Researcher: The target is an SCP domain-containing protein from the plant order Caryophyllales, possibly just one domain of it.

Target sequence: MASSKAKTITFSLLLVAAFATTISYASESRTYNAYTPSSSSSNYHPYYYFGGGATGSDKAAFMQVHNDARAAVGLPPFTWDDRLASFAQSWANQRIKDCRLVHSDGPYGENLFWGSGGYSAAFATKTWVEERRYYDLYTNSCANGMDCGHYTQIVWRKSTRLGCARVTCYNGAVFVTCNYDPPGNYIGTRPY

Starting 64-residue minibinder: MKKIIKKAIRLIKKEKDKKKAFDIFQETLNELHEKGARIVFSLSHNIVSAKYLISVLKEIEKKL

Structure prediction before any mutation:
């Protein structure tokens, strides 16, 4: 009895992990940025980096995966912005009870991730970056009805600041939100 | 787990309110999680169509 259940669980986990990657890239529509133009002067704050150790920290993982993707296409790195991170943390905290993928009403670009297990900040960000496999810069389009909007926000040249949060919800699932300022993904505009 | 997915697809097909359709989808993912599935889903800044949600559920069903 136990061995058959163990086999089923192991097989399902492997298949679902493959699904997780595929599901992250299944989309027919471009993601619209809810941003309305506004002055950035009211949002100015000193940047803060975790000094000394990126190992195991969510901030370091978010920054490394984002900035590796930007470097791969010749863009300057994001700077971590504590106001964006606090906004992300506040929004993520509101999701702990229901763990629903709901965009905030903030003035920032926003990428969301939900995972049915203990997914890392690095893993969540990598699922967004892997959309590049379906993105064609020349046509500024996403192949096969996929959603490339997470990737295009990550490589949005005019976005310069990043702030993210990851929470474990009451049901054990993980919710991740990253905010970008200035927001990207304007319709009809190439990210770089 | 396939019965859960098939029920969700039928409910989403009938639902005209995009917010309610997404609620059905998210409840379905949470139910699959509780039954041991490992699923990830990401949303860039937008409201998604019922057609997209159904396509995702069909891909999950195919892999189960």
């Amino acid at each position: 009895m136990a061995s058959s259940k163990a086999k089923t669980i192991t097989f399902s986990l492997l298949l679902v992990a493959a699904f997780a990657t595929t599901i992250s890239y299944a989309s027919e529509s471009r993601t619209y940025n809810a941003y309305t133009p506004s002055s950035s002067s009211s949002n100015y704050h000193p940047y803060y980096y975790f000094g000394g150790g990126a190992t195991g920290s969510d901030k370091a993982a978010f920054m490394q995966v984002h900035n590796d993707a930007r470097a791969a296409v010749g863009l300057p790195p994001f700077t971590w912005d504590d106001r964006l991170a606090s906004f992300a943390q506040s929004w993520a905290n509101q999701r702990i009870k229901d763990c629903r993928l709901v965009h905030s009403d903030g003035p920032y670009g926003e990428n969301l991730f939900w995972g049915s297990g203990g997914y890392s900040a690095a893993f969540a960000t990598k699922t967004w970056v892997e959309e590049r496999r379906y993105y064609d810069l020349y046509t500024n389009s996403c192949a096969n009805g996929m959603d490339c909007g997470h990737y295009t926000q990550i490589v949005w040249r005019k976005s310069t600041r990043l702030g993210c949060a990851r929470v474990t919800c009451y049901n054990g699932a993980v919710f991740v939100t990253c905010n970008y300022d200035p927001p990207g993904n304007y319709i009809g505009t190439r990210p770089y | 787990m396939k019965k859960i997915i098939k029920k969700a697809i039928r409910l989403i097909k009938k639902e005209k309110d995009k917010k309610k359709a997404f609620d059905i989808f998210q409840e379905t993912l949470n139910e699959l999680h509780e039954k041991g599935a490992r699923i990830v889903f990401s949303l860039s800044h937008n409201i998604v169509s019922a057609k997209y949600l159904i396509s995702v559920l069909k891909e999950i069903e195919k892999k189960l």

What is the site like?

Modeller: It spans a target strand running from E110 to G115, nearby helices, and loops bearing R100, L101, H103 and D147. All structures and binding effects here are predictions from computer-generated interfaces, not measurements.

Researcher: How would you categorise E to K at position 59: affinity-enhancing, affinity-reducing or affinity-neutral?

Modeller: Affinity-enhancing, by prediction, so it becomes the current lead. The starting design has no reliable placement on the target, while this variant has one. K59, in the binder's third helix, makes no lasting contact, so contacts don't explain the gain.

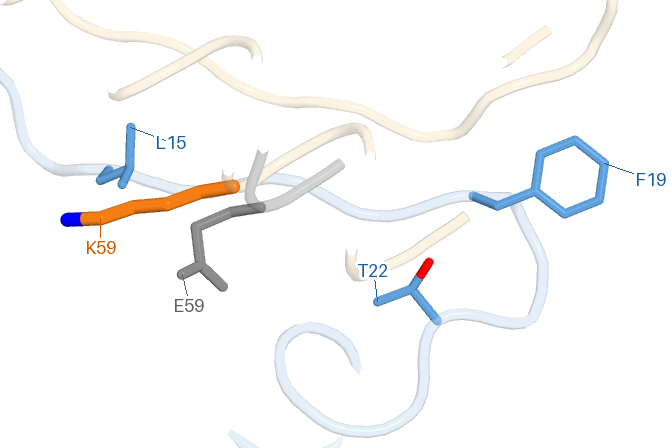
E to K at position 59, with the old side chain gray, the new one orange, and target L15, F19 and T22 blue. Dashes in these pictures mark polar contacts in a single prediction; only those that persist from model to model count as bonds in the text.

Researcher: My colleague thinks S to F at position 55 binds more poorly than the current lead. Is that true?

Modeller: No, predicted binding is comparable, and the lead stays. Neither side chain engages the target from the third helix. The binder shifts, and its N30 and H33 lose hydrogen bonds at no evident cost.

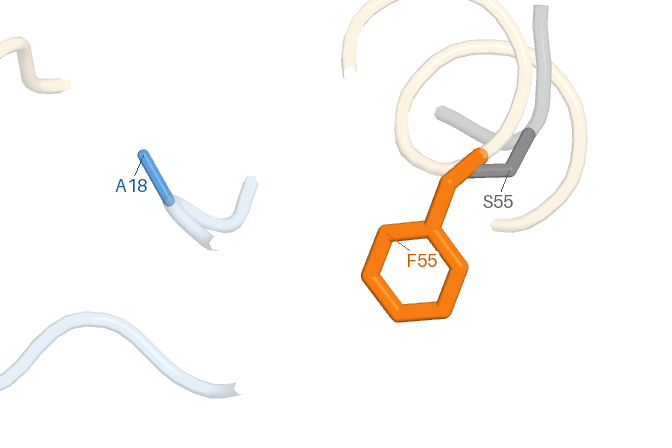
S to F at position 55, with target A18.

Researcher: Does H to S at position 45 leave binding unchanged?

Modeller: No, predicted binding goes down, so H45 stays. This binder loop residue hydrogen-bonds through its backbone to target H103. Serine has the same backbone, yet the variant cannot be placed confidently, leaving the cause unclear.

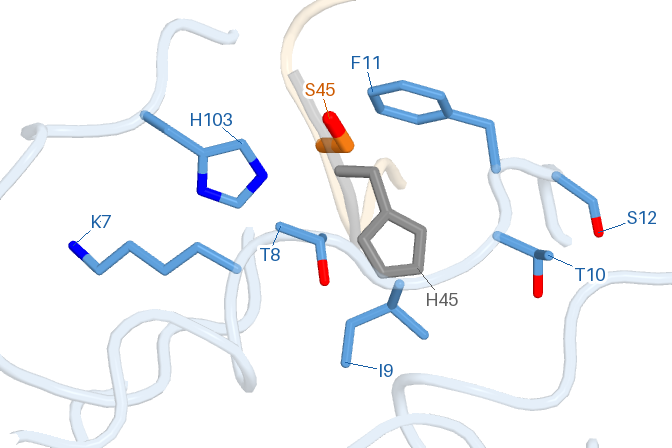
H to S at position 45, laid onto the earlier design's pose, with target K7 through S12 and H103.

Researcher: Do N to D at position 30 and S to F at position 55 together weaken binding?

Modeller: No, they are predicted to strengthen it, and both are kept. In the binder's second helix, N30 hydrogen-bonds to target W114, N171 and the D98 backbone; D30 instead forms a salt bridge with target R100, which binder D23 and E27 release. Binder H33 switches from the backbone of target A173 to that of S116, and binder S42 gains a hydrogen bond to the target's L112 backbone. F55 still has no steady contact and is neutral alone, so the new charge pair is the likelier cause, though untested separately.

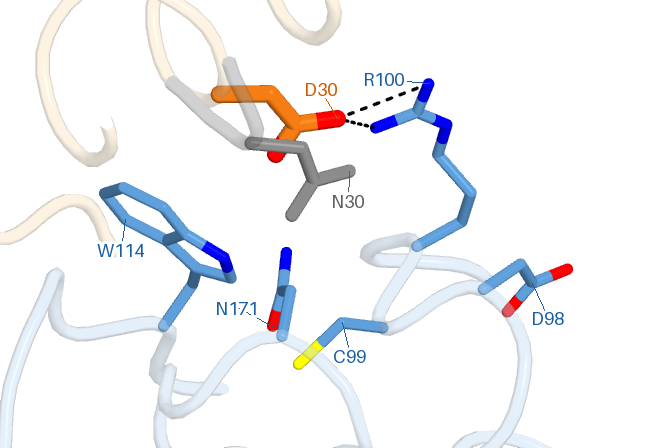
N to D at position 30, with target D98, R100, W114 and N171.

Researcher: Would F to Y at position 22 plus S to Y at position 42 bind weaker or stronger?

Modeller: Much weaker, the prediction says, with no dependable pose, so neither is kept. Binder F22 only grazes target L101. S42, on the binder's strand, hydrogen-bonds to target W128 and the L112 backbone and rests against H150. Tyrosine may be too bulky there, but the two substitutions cannot be separated.

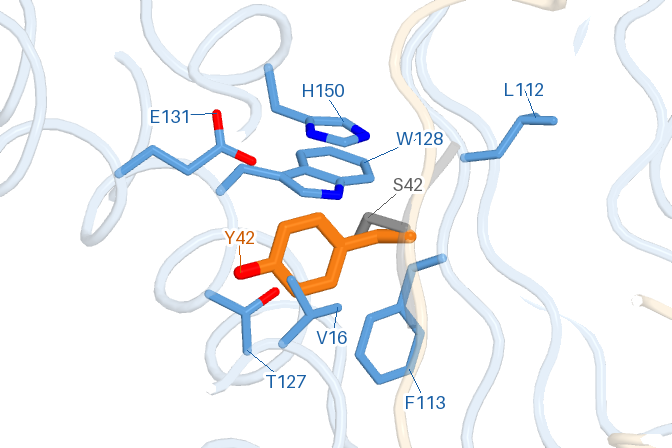
S to Y at position 42, with target L112, W128 and H150.

Researcher: Are D to N at position 17 and I to V at position 39 bad news for binding?

Modeller: No, good news: predicted binding rises, and both loop substitutions carry forward. Position 17 has no steady contact either way. V39, one carbon smaller, preserves isoleucine's packing against target W114 and backbone hydrogen bonds with S116. As the pose shifts, binder H45 settles against target H103, and binder N46 leaves H103 to hydrogen-bond with target D147. That rearrangement may help, but neither substitution earns individual credit.

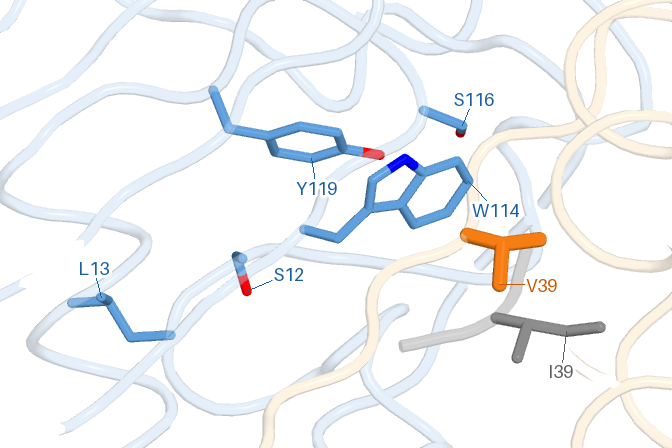
I to V at position 39, with target W114, S116 and Y119.

Researcher: Is I to P at position 47 affinity-enhancing, affinity-reducing or affinity-neutral?

Modeller: Affinity-enhancing, as modelled, and it joins the lead. Neither residue holds a target contact, but binder F22 now packs against target L101. Proline restricts the backbone and may steady this binder loop.

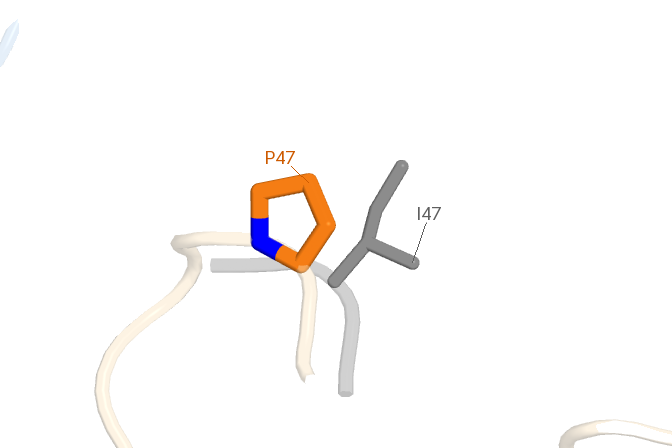
I to P at position 47, with no target residue near enough to draw.

Researcher: Is my colleague right that A to Y at position 37 binds more poorly?

Modeller: No, computed binding is comparable, so A37 remains. This loop position hydrogen-bonds to target S116 through its backbone, which either residue can do. Binder Q26 gains a hydrogen bond to target R100 without clear benefit.

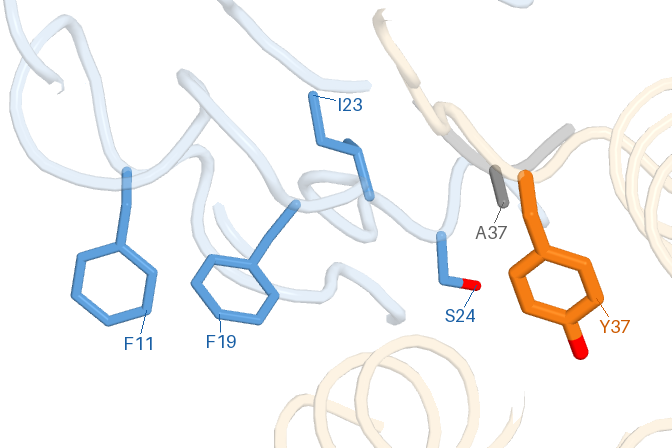
A to Y at position 37, with target F11, F19, I23 and S24.

Researcher: Do V to D at position 39 and I to Y at position 60 leave binding unchanged?

Modeller: No, predicted binding falls sharply, no reliable pose emerges, and both are dropped. Aspartate puts a charge where valine lies against target W114, possibly also upsetting the backbone pairing with S116. I60 has no steady target contact, but tyrosine could disturb the binder's third helix, so the blame is uncertain.

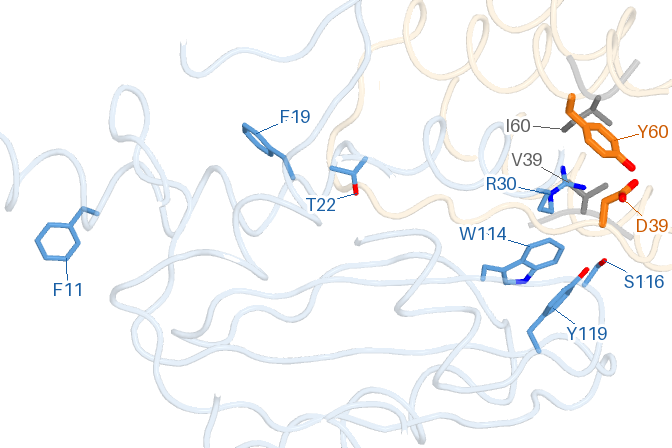
V to D at position 39 and I to Y at position 60, with target F19, W114, S116 and Y119.

Researcher: On the current lead, does H to S at position 45 weaken binding?

Modeller: No, here it strengthens predicted binding and is kept. H45 by now hydrogen-bonds to target H103 and packs against H103 and E110. The smaller serine hydrogen-bonds to target N185 instead, and binder V40 reaches target V16. The same substitution hurts in the earlier background, so the intervening changes probably alter how this loop sits.

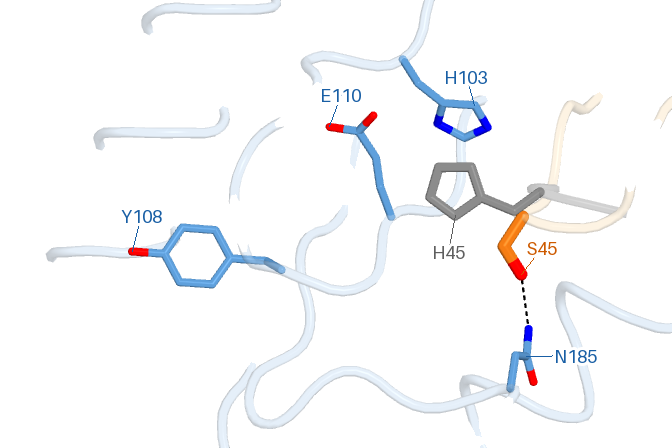
H to S at position 45, with target H103, E110 and N185.

Researcher: Would K to G at position 59 bind weaker or stronger?

Modeller: Probably neither; the predictions are roughly equal, and K59 stays. Neither residue steadily touches the target, though binder V40 loses its contact with target V16.

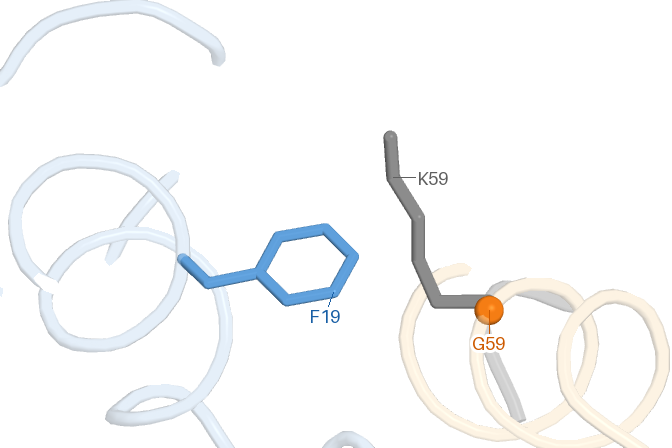
K to G at position 59, with target F19.

Researcher: Is F to V at position 41 bad news?

Modeller: Yes, predicted binding suffers badly, so F41 stays. Valine retains this strand position's contact with target L101 and backbone pairing with W114, even adding packing against W114. But the binder shifts: despite new contacts elsewhere, its D30, S45 and F55 lose target R100, N185 and M146, respectively. The large ring may set how the whole binder sits.

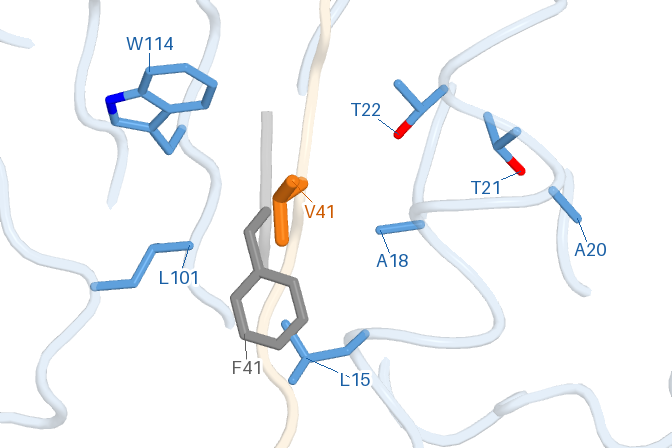
F to V at position 41, with target residues including L101 and W114.

Researcher: How would you categorise S to E at position 45?

Modeller: Affinity-reducing, by prediction, and it is discarded. Glutamate trades the hydrogen bond to target N185 for one to the E110 backbone. Binder K63 meets target A18, but binder V40 leaves target V16. The longer, charged side chain seems to fit less well.

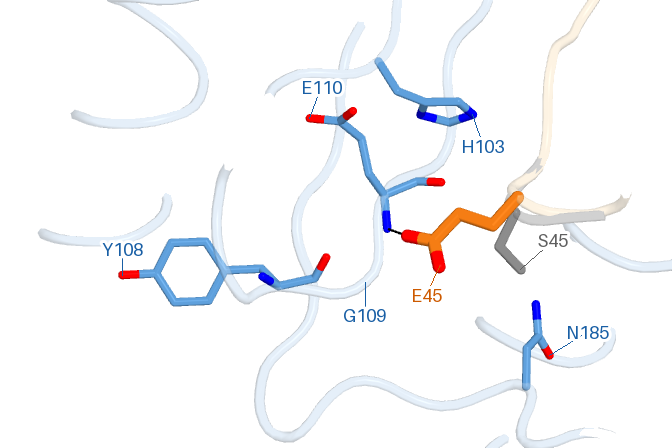
S to E at position 45, with target H103, E110 and N185.

Researcher: My colleague expects poorer binding from S to I at position 44. Do you agree?

Modeller: Yes, predicted binding is far poorer, with no trustworthy placement, so S44 stays. This loop serine hydrogen-bonds to target D147, nestles against G149 and H150, and bonds through its backbone to H103 and H150. Isoleucine lacks the hydroxyl and probably crowds this polar spot.

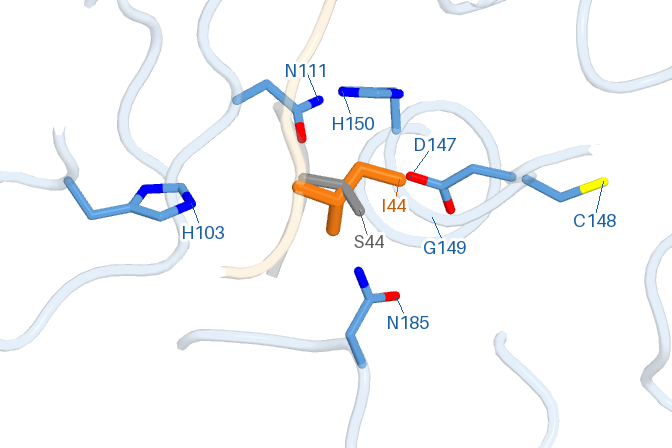
S to I at position 44, laid onto the earlier design's pose, with target H103, D147, G149 and H150.

Researcher: Does F to I at position 41 leave binding unchanged?

Modeller: No, computed binding drops steeply, and the lead stands. Phenylalanine's contacts with target L101 and W114 give way to an uncertain pose. Both isoleucine and valine branch near the backbone and lack a ring, suggesting that hydrophobicity alone is insufficient.

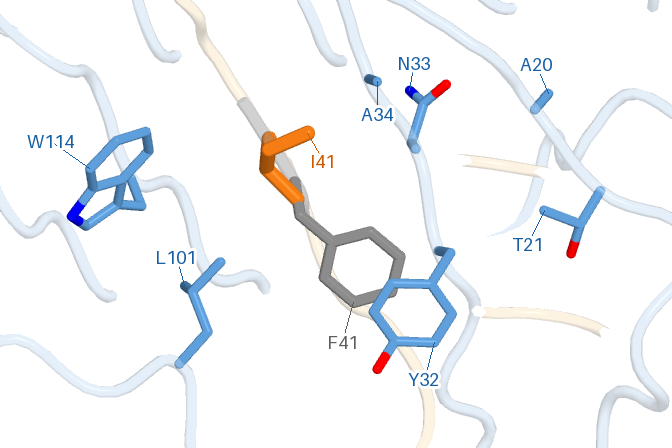
F to I at position 41, with target residues including L101 and W114.

Researcher: Does F to V at position 22 weaken binding?

Modeller: Yes, greatly in the prediction, so F22 remains. From the binder's second helix, phenylalanine reaches target L101, whereas valine appears too short. Binder V40 and L43 also lose target V16 and H103, and a new salt bridge from binder E27 to target R100 doesn't compensate.

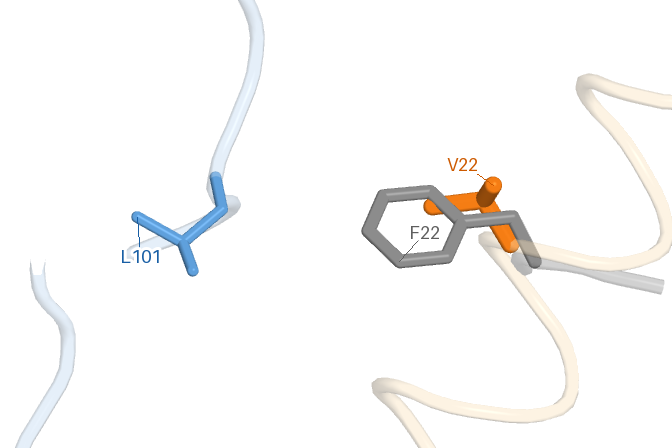
F to V at position 22, with target L101.

Researcher: Would S to N at position 44 bind weaker or stronger?

Modeller: Much weaker, as modelled, so it is rejected. Asparagine keeps the hydrogen bonds to target H103, D147 and H150 but loses the fit against G149. Binder S45 and N46 lose their bonds to target N185 and D147. Given isoleucine's result too, small size seems important here.

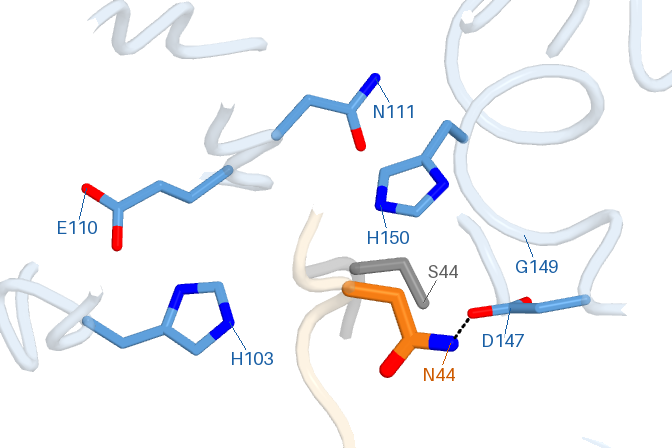
S to N at position 44, with target H103, D147, G149 and H150.

Researcher: Which design is best overall?

Modeller: The lead carrying N17, D30, V39, S45, P47, F55 and K59, which has a confidently modelled interface and is predicted to bind far better than the start.

Final sequence: MKKIIKKAIRLIKKEKNKKKAFDIFQETLDELHEKGARVVFSLSSNPVSAKYLIFVLKKIEKKL

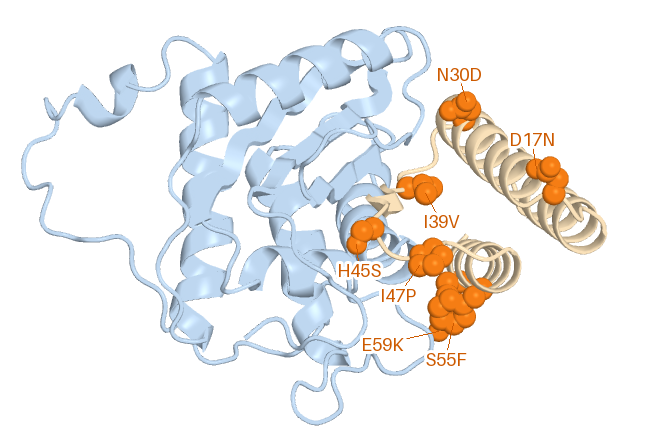
The final complex, with the target pale blue, the binder pale orange, and side chains differing from the start as orange spheres.

Researcher: What does this target want from a binder?

Modeller: The predictions favor a binder segment, V39 to L43, that pairs its backbone with target S116, W114 and L112, with hydrophobic side chains at 39, 40 and 43. They favor phenylalanine at binder positions 22 and 41 against target L101, and probably an acid at 30 facing target R100. Small polar serines suit binder positions 42, 44 and, in the final background, 45, bonding to target W128, D147 and N185, respectively.

They argue against replacing either phenylalanine with a smaller branched residue, enlarging S44, or placing glutamate at 45. Bulk at 42 and charge at 39 also look risky, though that evidence comes only from paired substitutions.